The target was the BapA/Bap/LapF family prefix-like domain-containing protein from Acinetobacter.

Target sequence: MKEIQLINKKTKEKIQMNADTVRIDQSSIVKIKISKSDIVQMSQDGTNLILVLRSGERLVVENFYANNHEDLTSSLVIEEQSGTLCG

Starting minibinder sequence: HQQQQQQDADAARRRFLRQFMQIQLQDARTWLREMARANPDNKEIKDDYMFELLQILAEFQDADSLDAAERAAERFDKVQDEVQELYMDWLSQ

Computed backbone of the complex, before any changes:
């Protein structure tokens, strides 16, 4: 399980959780506290985002690609040091 | 003299970086479009950032070594972080 924060883009409400699977009902910013170096694969499965980690864990963000009306889509933020690049 | 293990690791790393950059690009594009739709004054900002991100992505794809690809990915991430900061600030109005 990994620490995940969902920030609703419309209401700006924040939900904190530890999970392997999260489901988005409205367009959200999905902040995940992991090292980018731990991610070995990223893929899309239908409307879902799938991250495969070096540990063998899988993180699934259900409906990450759903709810794409012109104004609002969901976004992924990896939060390690400055919330940026691997290395 | 590098073995298949090193070549496989480099290829896997580049594949991951490419996949991650595609997510970052889609995020930035979405954020910039949302800001430009809400206020036309943001249209030039959108076009400038999109041009820069796409240029760096092309540099990444053309890189001849993993090291060059990683440097391009780092530059891409910094620009994408700038867009993220603009968007989060705009969103929290």
């Amino acid at each position: 399980m990994k620490e995940i924060q969902l920030i609703n883009k419309k209401t700006k409400e924040k939900i904190q959780m530890n999970a392997d699977t999260v489901r988005i009902d409205q367009s959200s910013i999905v902040k995940i506290k992991i090292s980018k170096s731990d991610i070995v694969q990223m893929s899309q499965d239908g409307t879902n985002l799938i991250l495969v980690l070096r540990s063998g864990e899988r993180l699934v963000v259900e409906n990450f690609y759903a709810n794409n009306h012109e104004d609002l889509t969901s976004s992924l933020v990896i939060e390690e040091q400055s919330g940026t690049l691997c290395g | 003299h590098q073995q298949q293990q090193q070549q496989d690791a480099d290829a896997a790393r580049r594949r991951f970086l490419r996949q991650f950059m595609q997510i970052q690009l889609q995020d930035a594009r979405t954020w910039l479009r949302e800001m430009a739709r809400a206020n036309p004054d943001n249209k030039e900002i959108k076009d400038d950032y999109m041009f820069e991100l796409l240029q760096i992505l092309a540099e990444f794809q053309d890189a001849d070594s993993l090291d060059a690809a990683e440097r391009a990915a780092e530059r891409f991430d910094k620009v994408q972080d700038e867009v993220q900061e603009l968007y989060m600030d705009w969103l929290s109005q």

All structures and effects on binding described here were computed rather than measured.

## Design 1: D77N

Asp77, in helix 3 of the starting binder, formed a salt bridge with target Lys36. There was reason to expect that D77N made binding neither stronger nor weaker. Asn77 lay against the same lysine and hydrogen-bonded to it, so a neutral polar group could apparently stand in for the charge. The starting binder remained the parent, the best design so far and the basis for the next change.

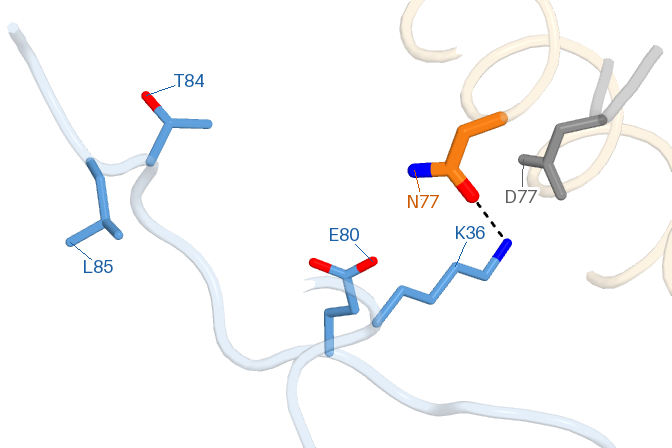
D77N near target Lys36 and Glu80, with the old side chain in gray, the new one in orange and target residues in blue. In every panel, a dashed line is a polar contact in that particular model; only those that persist from model to model count as bonds in the text.

## Design 2: I23F

Ile23, in binder helix 1, rested against target Met42. The I23F variant was predicted to be a much stronger binder than its parent. Phe23 kept that contact and also reached target Leu49, Phe64 and Leu76. The larger aromatic side chain probably filled a hydrophobic hollow that isoleucine had left partly empty. This design became the parent.

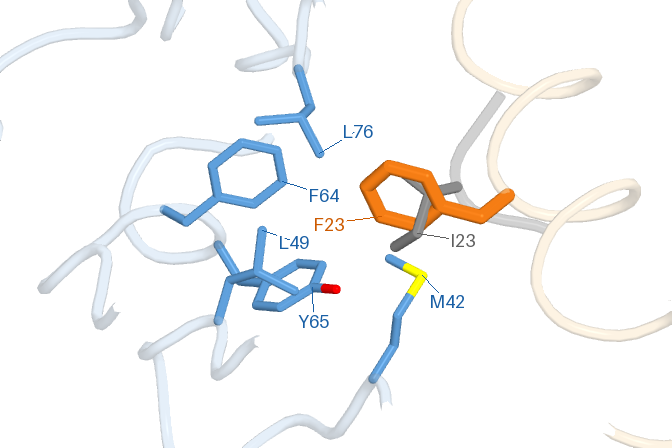
I23F among target Met42, Leu49, Phe64, Tyr65 and Leu76.

## Design 3: F16M/F23I

In binder helix 1, Phe16 covered target Ile39, Val40 and Gln41, while Phe23 met Met42, Leu49, Phe64 and Leu76. With F16M/F23I, predicted affinity fell steeply. Met16 lost Ile39, and Ile23 retained only Met42. Reversing the previous gain could have accounted for the decline, leaving the effect of methionine uncertain. Both phenylalanines were kept.

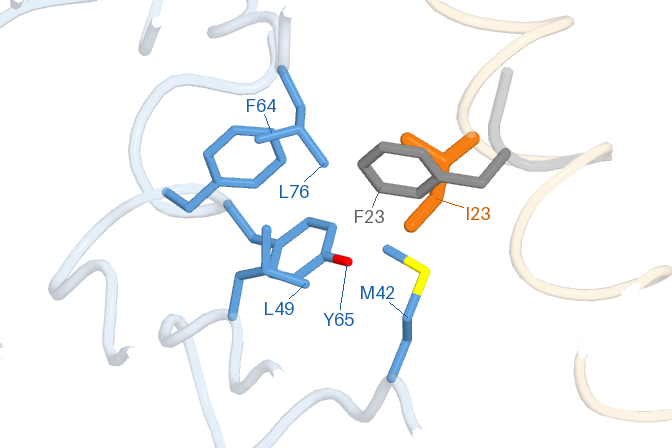
The F23I change with target Met42, Leu49, Phe64, Tyr65 and Leu76.

## Design 4: L91G

Leu91, near the end of binder helix 3, lay against target Lys12 and Ile29. In the model, L91G looked like a far worse binder than the parent. Glycine only grazed Lys12, and the salt bridge between binder Asp81 and target Lys36 also disappeared. Removing the side chain probably cost a nonpolar anchor and may have loosened the helix. The change was discarded.

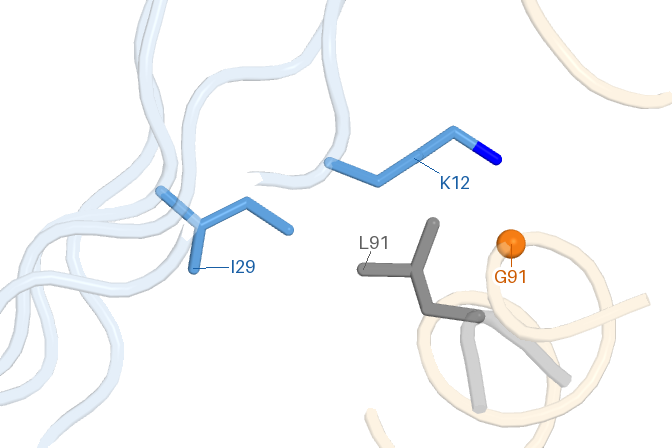
L91G beside target Lys12 and Ile29.

## Design 5: W31T/Q84L

Trp31, in binder helix 1, hydrogen-bonded to target Ser75 and lay across Ser75 and Val77. Gln84, in helix 3, touched target Val77 and bonded to the backbone of Ile78. The calculations gave reason to expect that W31T/Q84L weakened binding. Thr31 made only glancing contact with Lys9 and Ser75, Leu84 met Ile29, and the binder shifted on the target. Each change removed a hydrogen bond, so either could have been responsible. Neither was carried forward.

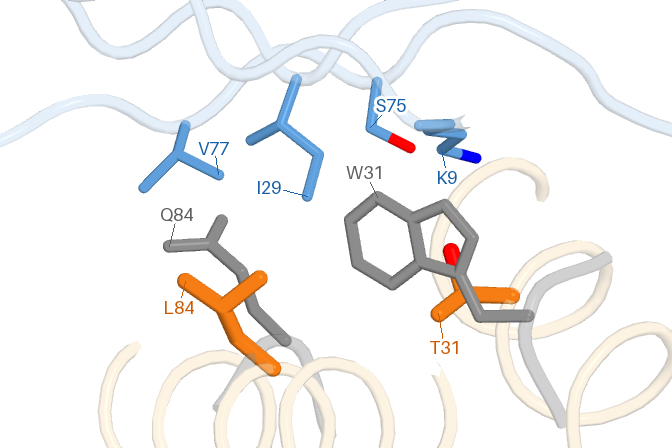
W31T/Q84L with target Lys9, Ile29, Ser75 and Val77, the old binder superimposed on the new pose.

## Design 6: E34Y

Glu34, in binder helix 1, formed a salt bridge with target Lys9. Built from the parent, the E34Y variant was computed to be much the weaker binder. Its placement on the target was too uncertain for new contacts to be assigned. Loss of the charge pair was a plausible cause, though the bulk of tyrosine may also have mattered. Glu34 was retained.

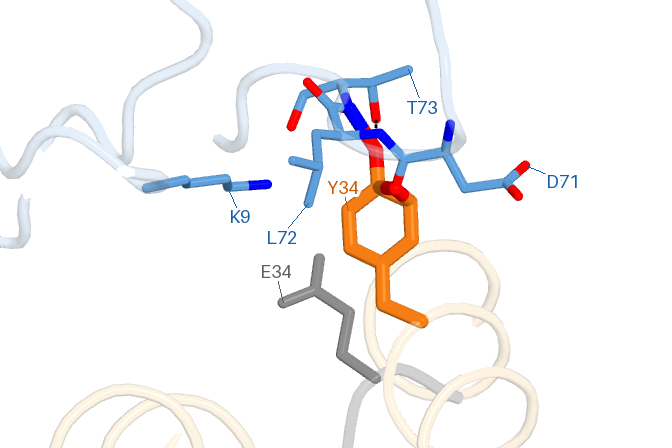
E34Y near target Lys9, Asp71, Leu72 and Thr73.

## Design 7: F23V

Binder Phe23 occupied the hollow formed by target Met42, Leu49, Phe64 and Leu76. Where F23V was made, modelled affinity dropped sharply. Valine touched Met42 and Leu76 but fell short of Leu49 and Phe64. Taken with isoleucine, this suggested that hydrophobicity alone was insufficient and that the site needed the reach of the ring. The parent was unchanged.

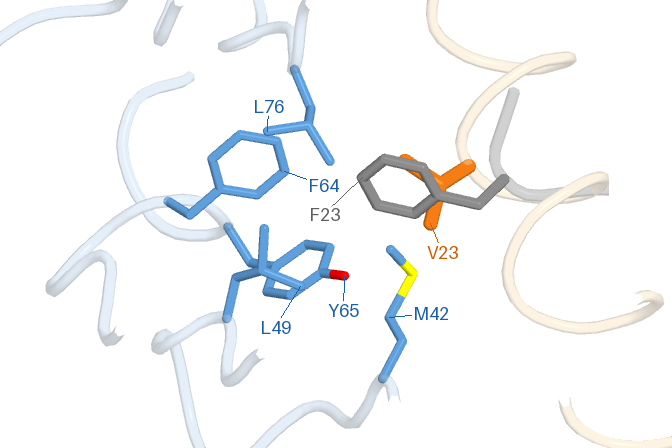
F23V among target Met42, Leu49, Phe64, Tyr65 and Leu76.

## Design 8: T30Q

Thr30, in binder helix 1, only brushed target Lys9 and Thr73. The T30Q variant looked like a better binder than the parent in the prediction. Gln30 formed a hydrogen bond to the backbone of target Asp71. Its longer side chain presumably carried a polar group to a loop that threonine could scarcely reach. This design became the new parent.

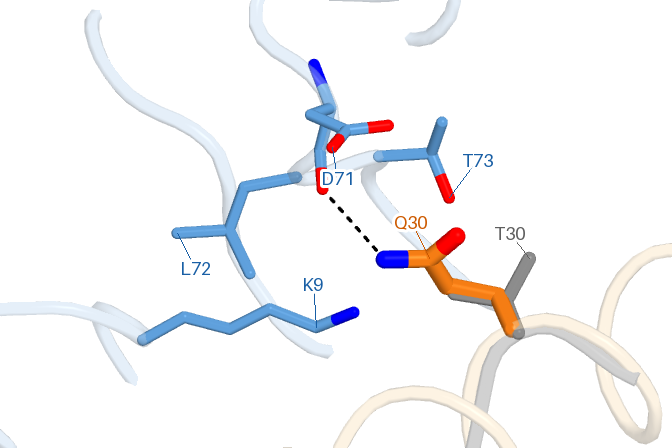
T30Q beside target Lys9, Asp71, Leu72 and Thr73.

## Design 9: F16L/D81E

Binder Phe16 lay over target Ile39, Val40 and Gln41, and Asp81, in helix 3, paired with target Lys36. There was reason to expect that F16L/D81E made binding far weaker. Leu16 touched only Val40. Glu81 preserved the salt bridge but sat close to the like charge of target Glu80. Reduced nonpolar coverage and charge repulsion were both possible causes, and the pair was dropped.

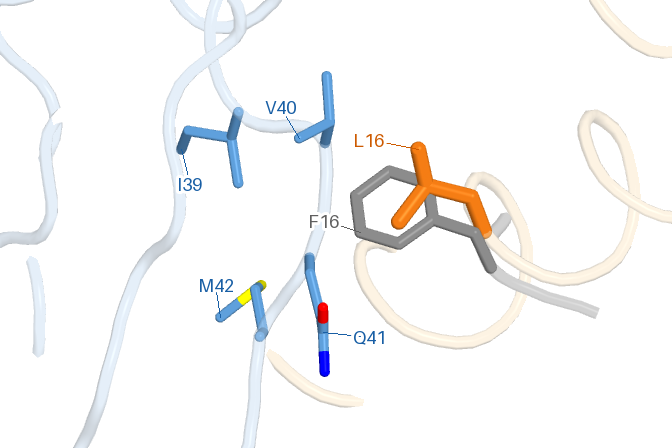
The F16L change with target Ile39, Val40, Gln41 and Met42.

## Design 10: F20Y/A73S

Phe20, in binder helix 1, contacted target Lys36, Ile39 and Met42, whereas Ala73, in helix 3, had no consistent partner. The F20Y/A73S variant was predicted to bind much more weakly than its parent. Tyr20 exchanged Ile39 for Ile78, and Ser73 skimmed Lys36. Binder Gln80 and Asp81 lost their bonds to Lys36, and Gln84 its bond to the Ile78 backbone. Either new hydroxyl might have disturbed this network, and neither was kept.

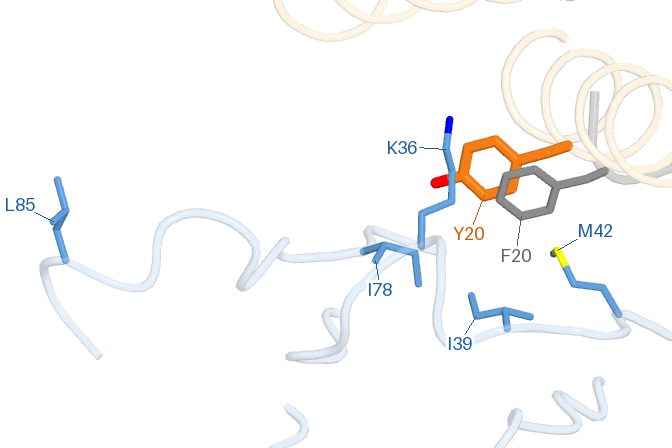
The F20Y change with target Lys36, Ile39, Met42, Ile78 and Leu85.

## Design 11: L17A/E34N

In binder helix 1, Leu17 made no lasting contact with the target, while Glu34 paired with target Lys9 and touched Leu72. With L17A/E34N, computed affinity declined greatly. Ala17 likewise had no partner, and Asn34 barely reached Asp71. Binder Gln30 left the Asp71 backbone for target Lys9 and Thr73. As with tyrosine, loss of the acid at position 34 was a likely cause, although L17A could have affected the binder's own fold. The parent was retained.

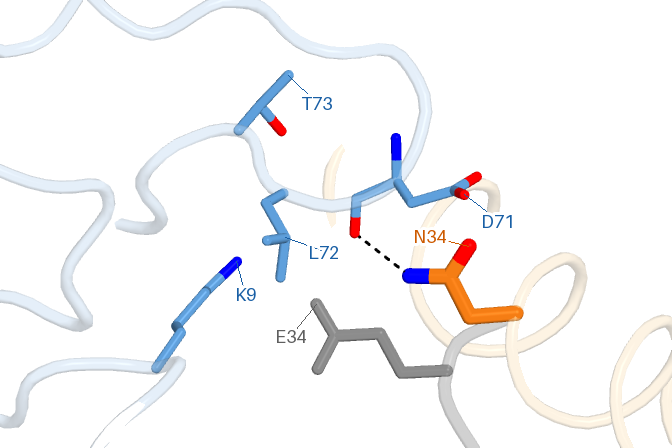
The E34N change with target Lys9, Asp71, Leu72 and Thr73.

## Design 12: Q80R

Gln80, in binder helix 3, hydrogen-bonded to target Lys36. As modelled, Q80R looked like a much poorer binder than the parent. Arg80 bonded to the backbone of target Leu76 but brought a positive charge close to Lys36. Further along the helix, binder Gln84 lost its bond to target Ile78, and Met88 its contact with Val77. Repulsion and these losses probably outweighed the new bond, and the change was rejected.

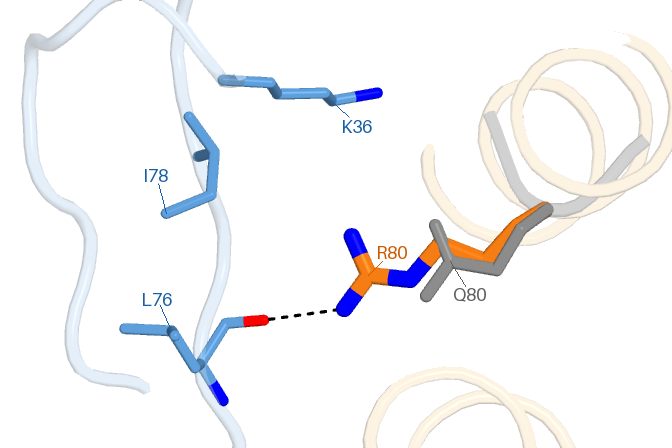
Q80R near target Lys36, Leu76 and Ile78.

## Design 13: F20Y

Binder Phe20, which touched target Lys36, Ile39 and Met42, was next changed on its own. F20Y was expected to make binding much weaker. Tyr20 contacted only Met42, and the hydrogen bonds from binder Gln19 to the Met42 backbone and from Gln80 to Lys36 were lost. Tyrosine therefore sufficed for a large predicted loss without A73S, perhaps because its hydroxyl fitted poorly in a largely nonpolar site. Phe20 stayed.

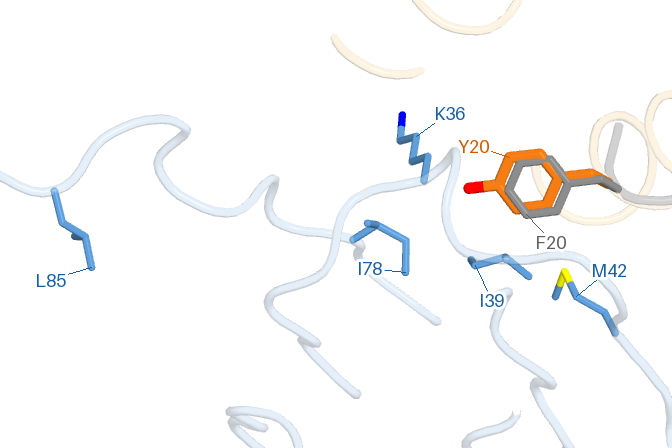
F20Y among target Lys36, Ile39, Met42, Ile78 and Leu85.

## Design 14: E70I/Q80K

In binder helix 3, Glu70 had no regular contact with the target, and Gln80 bonded to target Lys36. The E70I/Q80K variant was predicted to be by far the weaker binder relative to the parent. Ile70 also stayed clear of the target, while Lys80 gave up the hydrogen bond and merely grazed Leu76. The result echoed arginine and suggested that positive charge was unwelcome here, although E70I was not tested separately. Both changes were discarded.

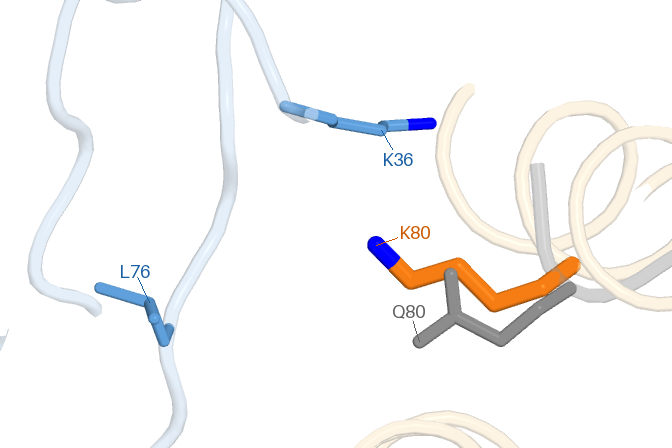
The Q80K change with target Lys36 and Leu76.

## Design 15: Q80F/L91F

Binder Gln80 bonded to target Lys36, and Leu91 rested on target Lys12 and Ile29. Where Q80F/L91F was made, predicted affinity climbed. Phe80 hardly touched Lys36, whereas Phe91 spread across Ile7, Lys9, Lys12 and Ile29 and made a backbone hydrogen bond to Lys12. A broad ring would suit these isoleucines and the nonpolar stems of the lysines, but the contributions of the two changes were not separated. Both passed into the new parent.

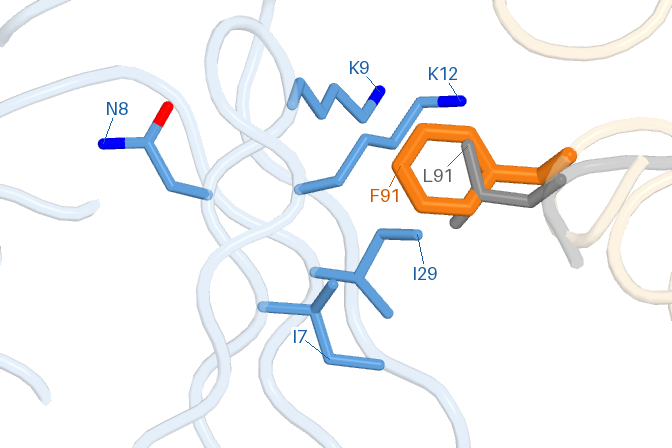
The L91F change with target Ile7, Asn8, Lys9, Lys12 and Ile29.

## Design 16: Y87R

Tyr87, in binder helix 3, leaned on target Ile29. The Y87R variant looked like a far worse binder than the parent in the calculations. Arg87 hydrogen-bonded to target Ser75 but lay near the positive Lys9. The pose shifted, and binder Phe23 lost target Leu49, while Asp27 and Trp31 lost their bonds to Leu76 and Ser75, respectively. Trading a ring for a repelling charge probably unsettled the wider interface. Tyr87 was kept.

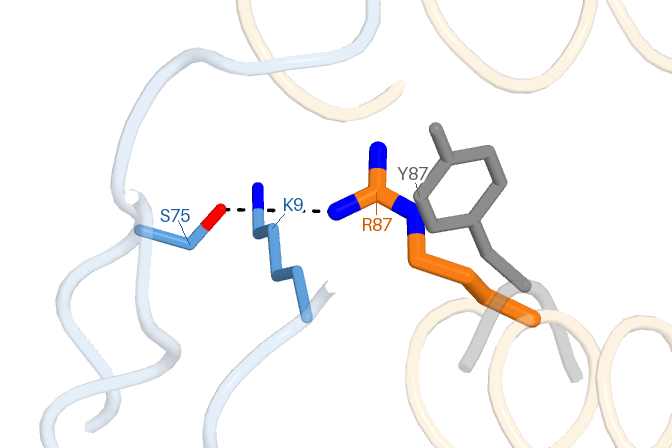
Y87R with target Lys9 and Ser75, the old binder superimposed on the new pose.

## Design 17: W31N

Binder Trp31 hydrogen-bonded to target Ser75 and covered both Ser75 and Val77. There was reason to expect that W31N greatly weakened binding. Asn31 preserved the hydrogen bond but not the surface contact, and binder Gln30 lost its bond to target Asp71. Consistent with the earlier threonine variant, the broad face of the indole appeared to matter, since the bond alone was not enough. The change was not adopted.

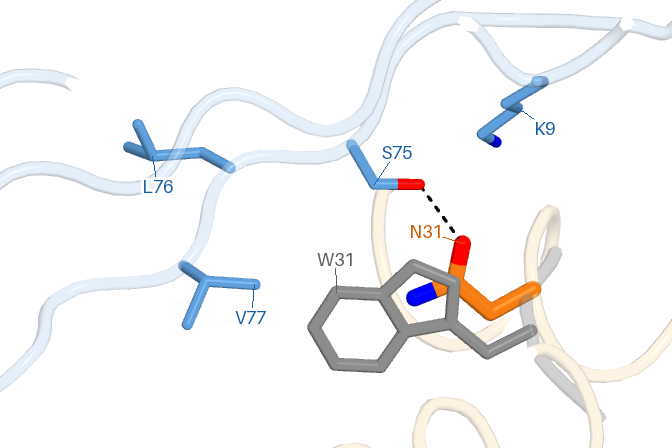
W31N near target Lys9, Ser75, Leu76 and Val77.

## Design 18: F20M/Q84R

Binder Phe20 now lay against target Met42 and Ile78, and Gln84 against target Val77. The F20M/Q84R variant was computed to be a weaker binder than its parent. Met20 touched Ile39 and Met42 but not Ile78, and Arg84 made only slight contact with Val77 and Ile78. A looser fit at either position could have explained the loss, and the parent was retained.

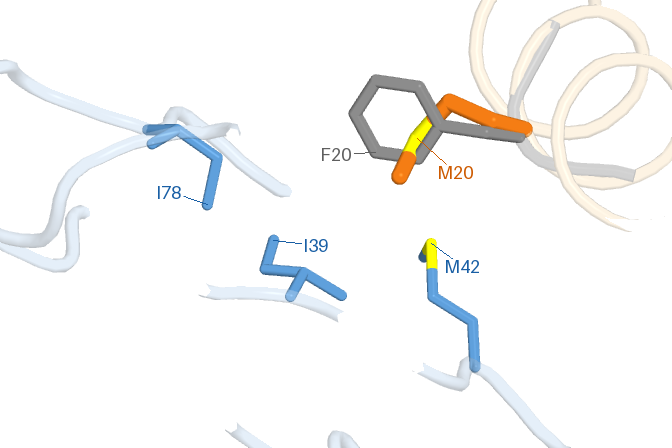
The F20M change with target Ile39, Met42 and Ile78.

## What the predictions favored

The best binder overall was design 15, which carried I23F/T30Q/Q80F/L91F. It had a confidently modelled interface and was predicted to bind far more strongly than the starting design.

Final sequence: HQQQQQQDADAARRRFLRQFMQFQLQDARQWLREMARANPDNKEIKDDYMFELLQILAEFQDADSLDAAERAAERFDKVFDEVQELYMDWFSQ

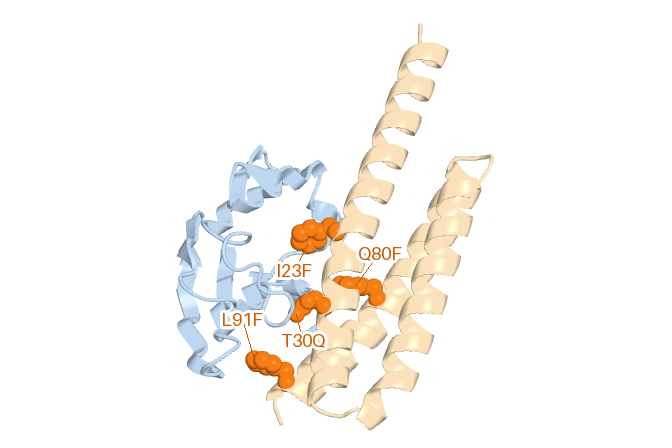
The final complex, with the target in pale blue, the binder in pale orange and the side chains that differ from the start as orange spheres.

Above all, the predictions favored aromatic side chains on the target's nonpolar surfaces. The clearest case was binder Phe23, which reached into the hollow of target Met42, Leu49, Phe64 and Leu76. Binder Phe20 suited target Met42 and Ile78, Trp31 suited Ser75 and Val77, and Tyr87 and Met88 covered Ile29. Position 91 appeared to need a substantial hydrophobic side chain against target Lys12 and Ile29. The support for phenylalanine over leucine there, like that for Phe16, Phe80 and Gln84, came only from paired changes.

Around these contacts, the models favored polar groups with suitable reach and charge. Binder Gln30 bonded to the backbone of target Asp71, Gln19 and Asp27 to those of Met42 and Leu76, and Glu34 paired with Lys9. Binder Asp77 and Asp81 faced target Lys36, although asparagine served about as well at position 77.

The predictions argued against smaller side chains at binder positions 23, 31 and 91, a ring hydroxyl at 20, and removal of the acid at 34. They also disfavored positive charge at binder positions 80 and 87, where it would lie near target Lys36 and Lys9.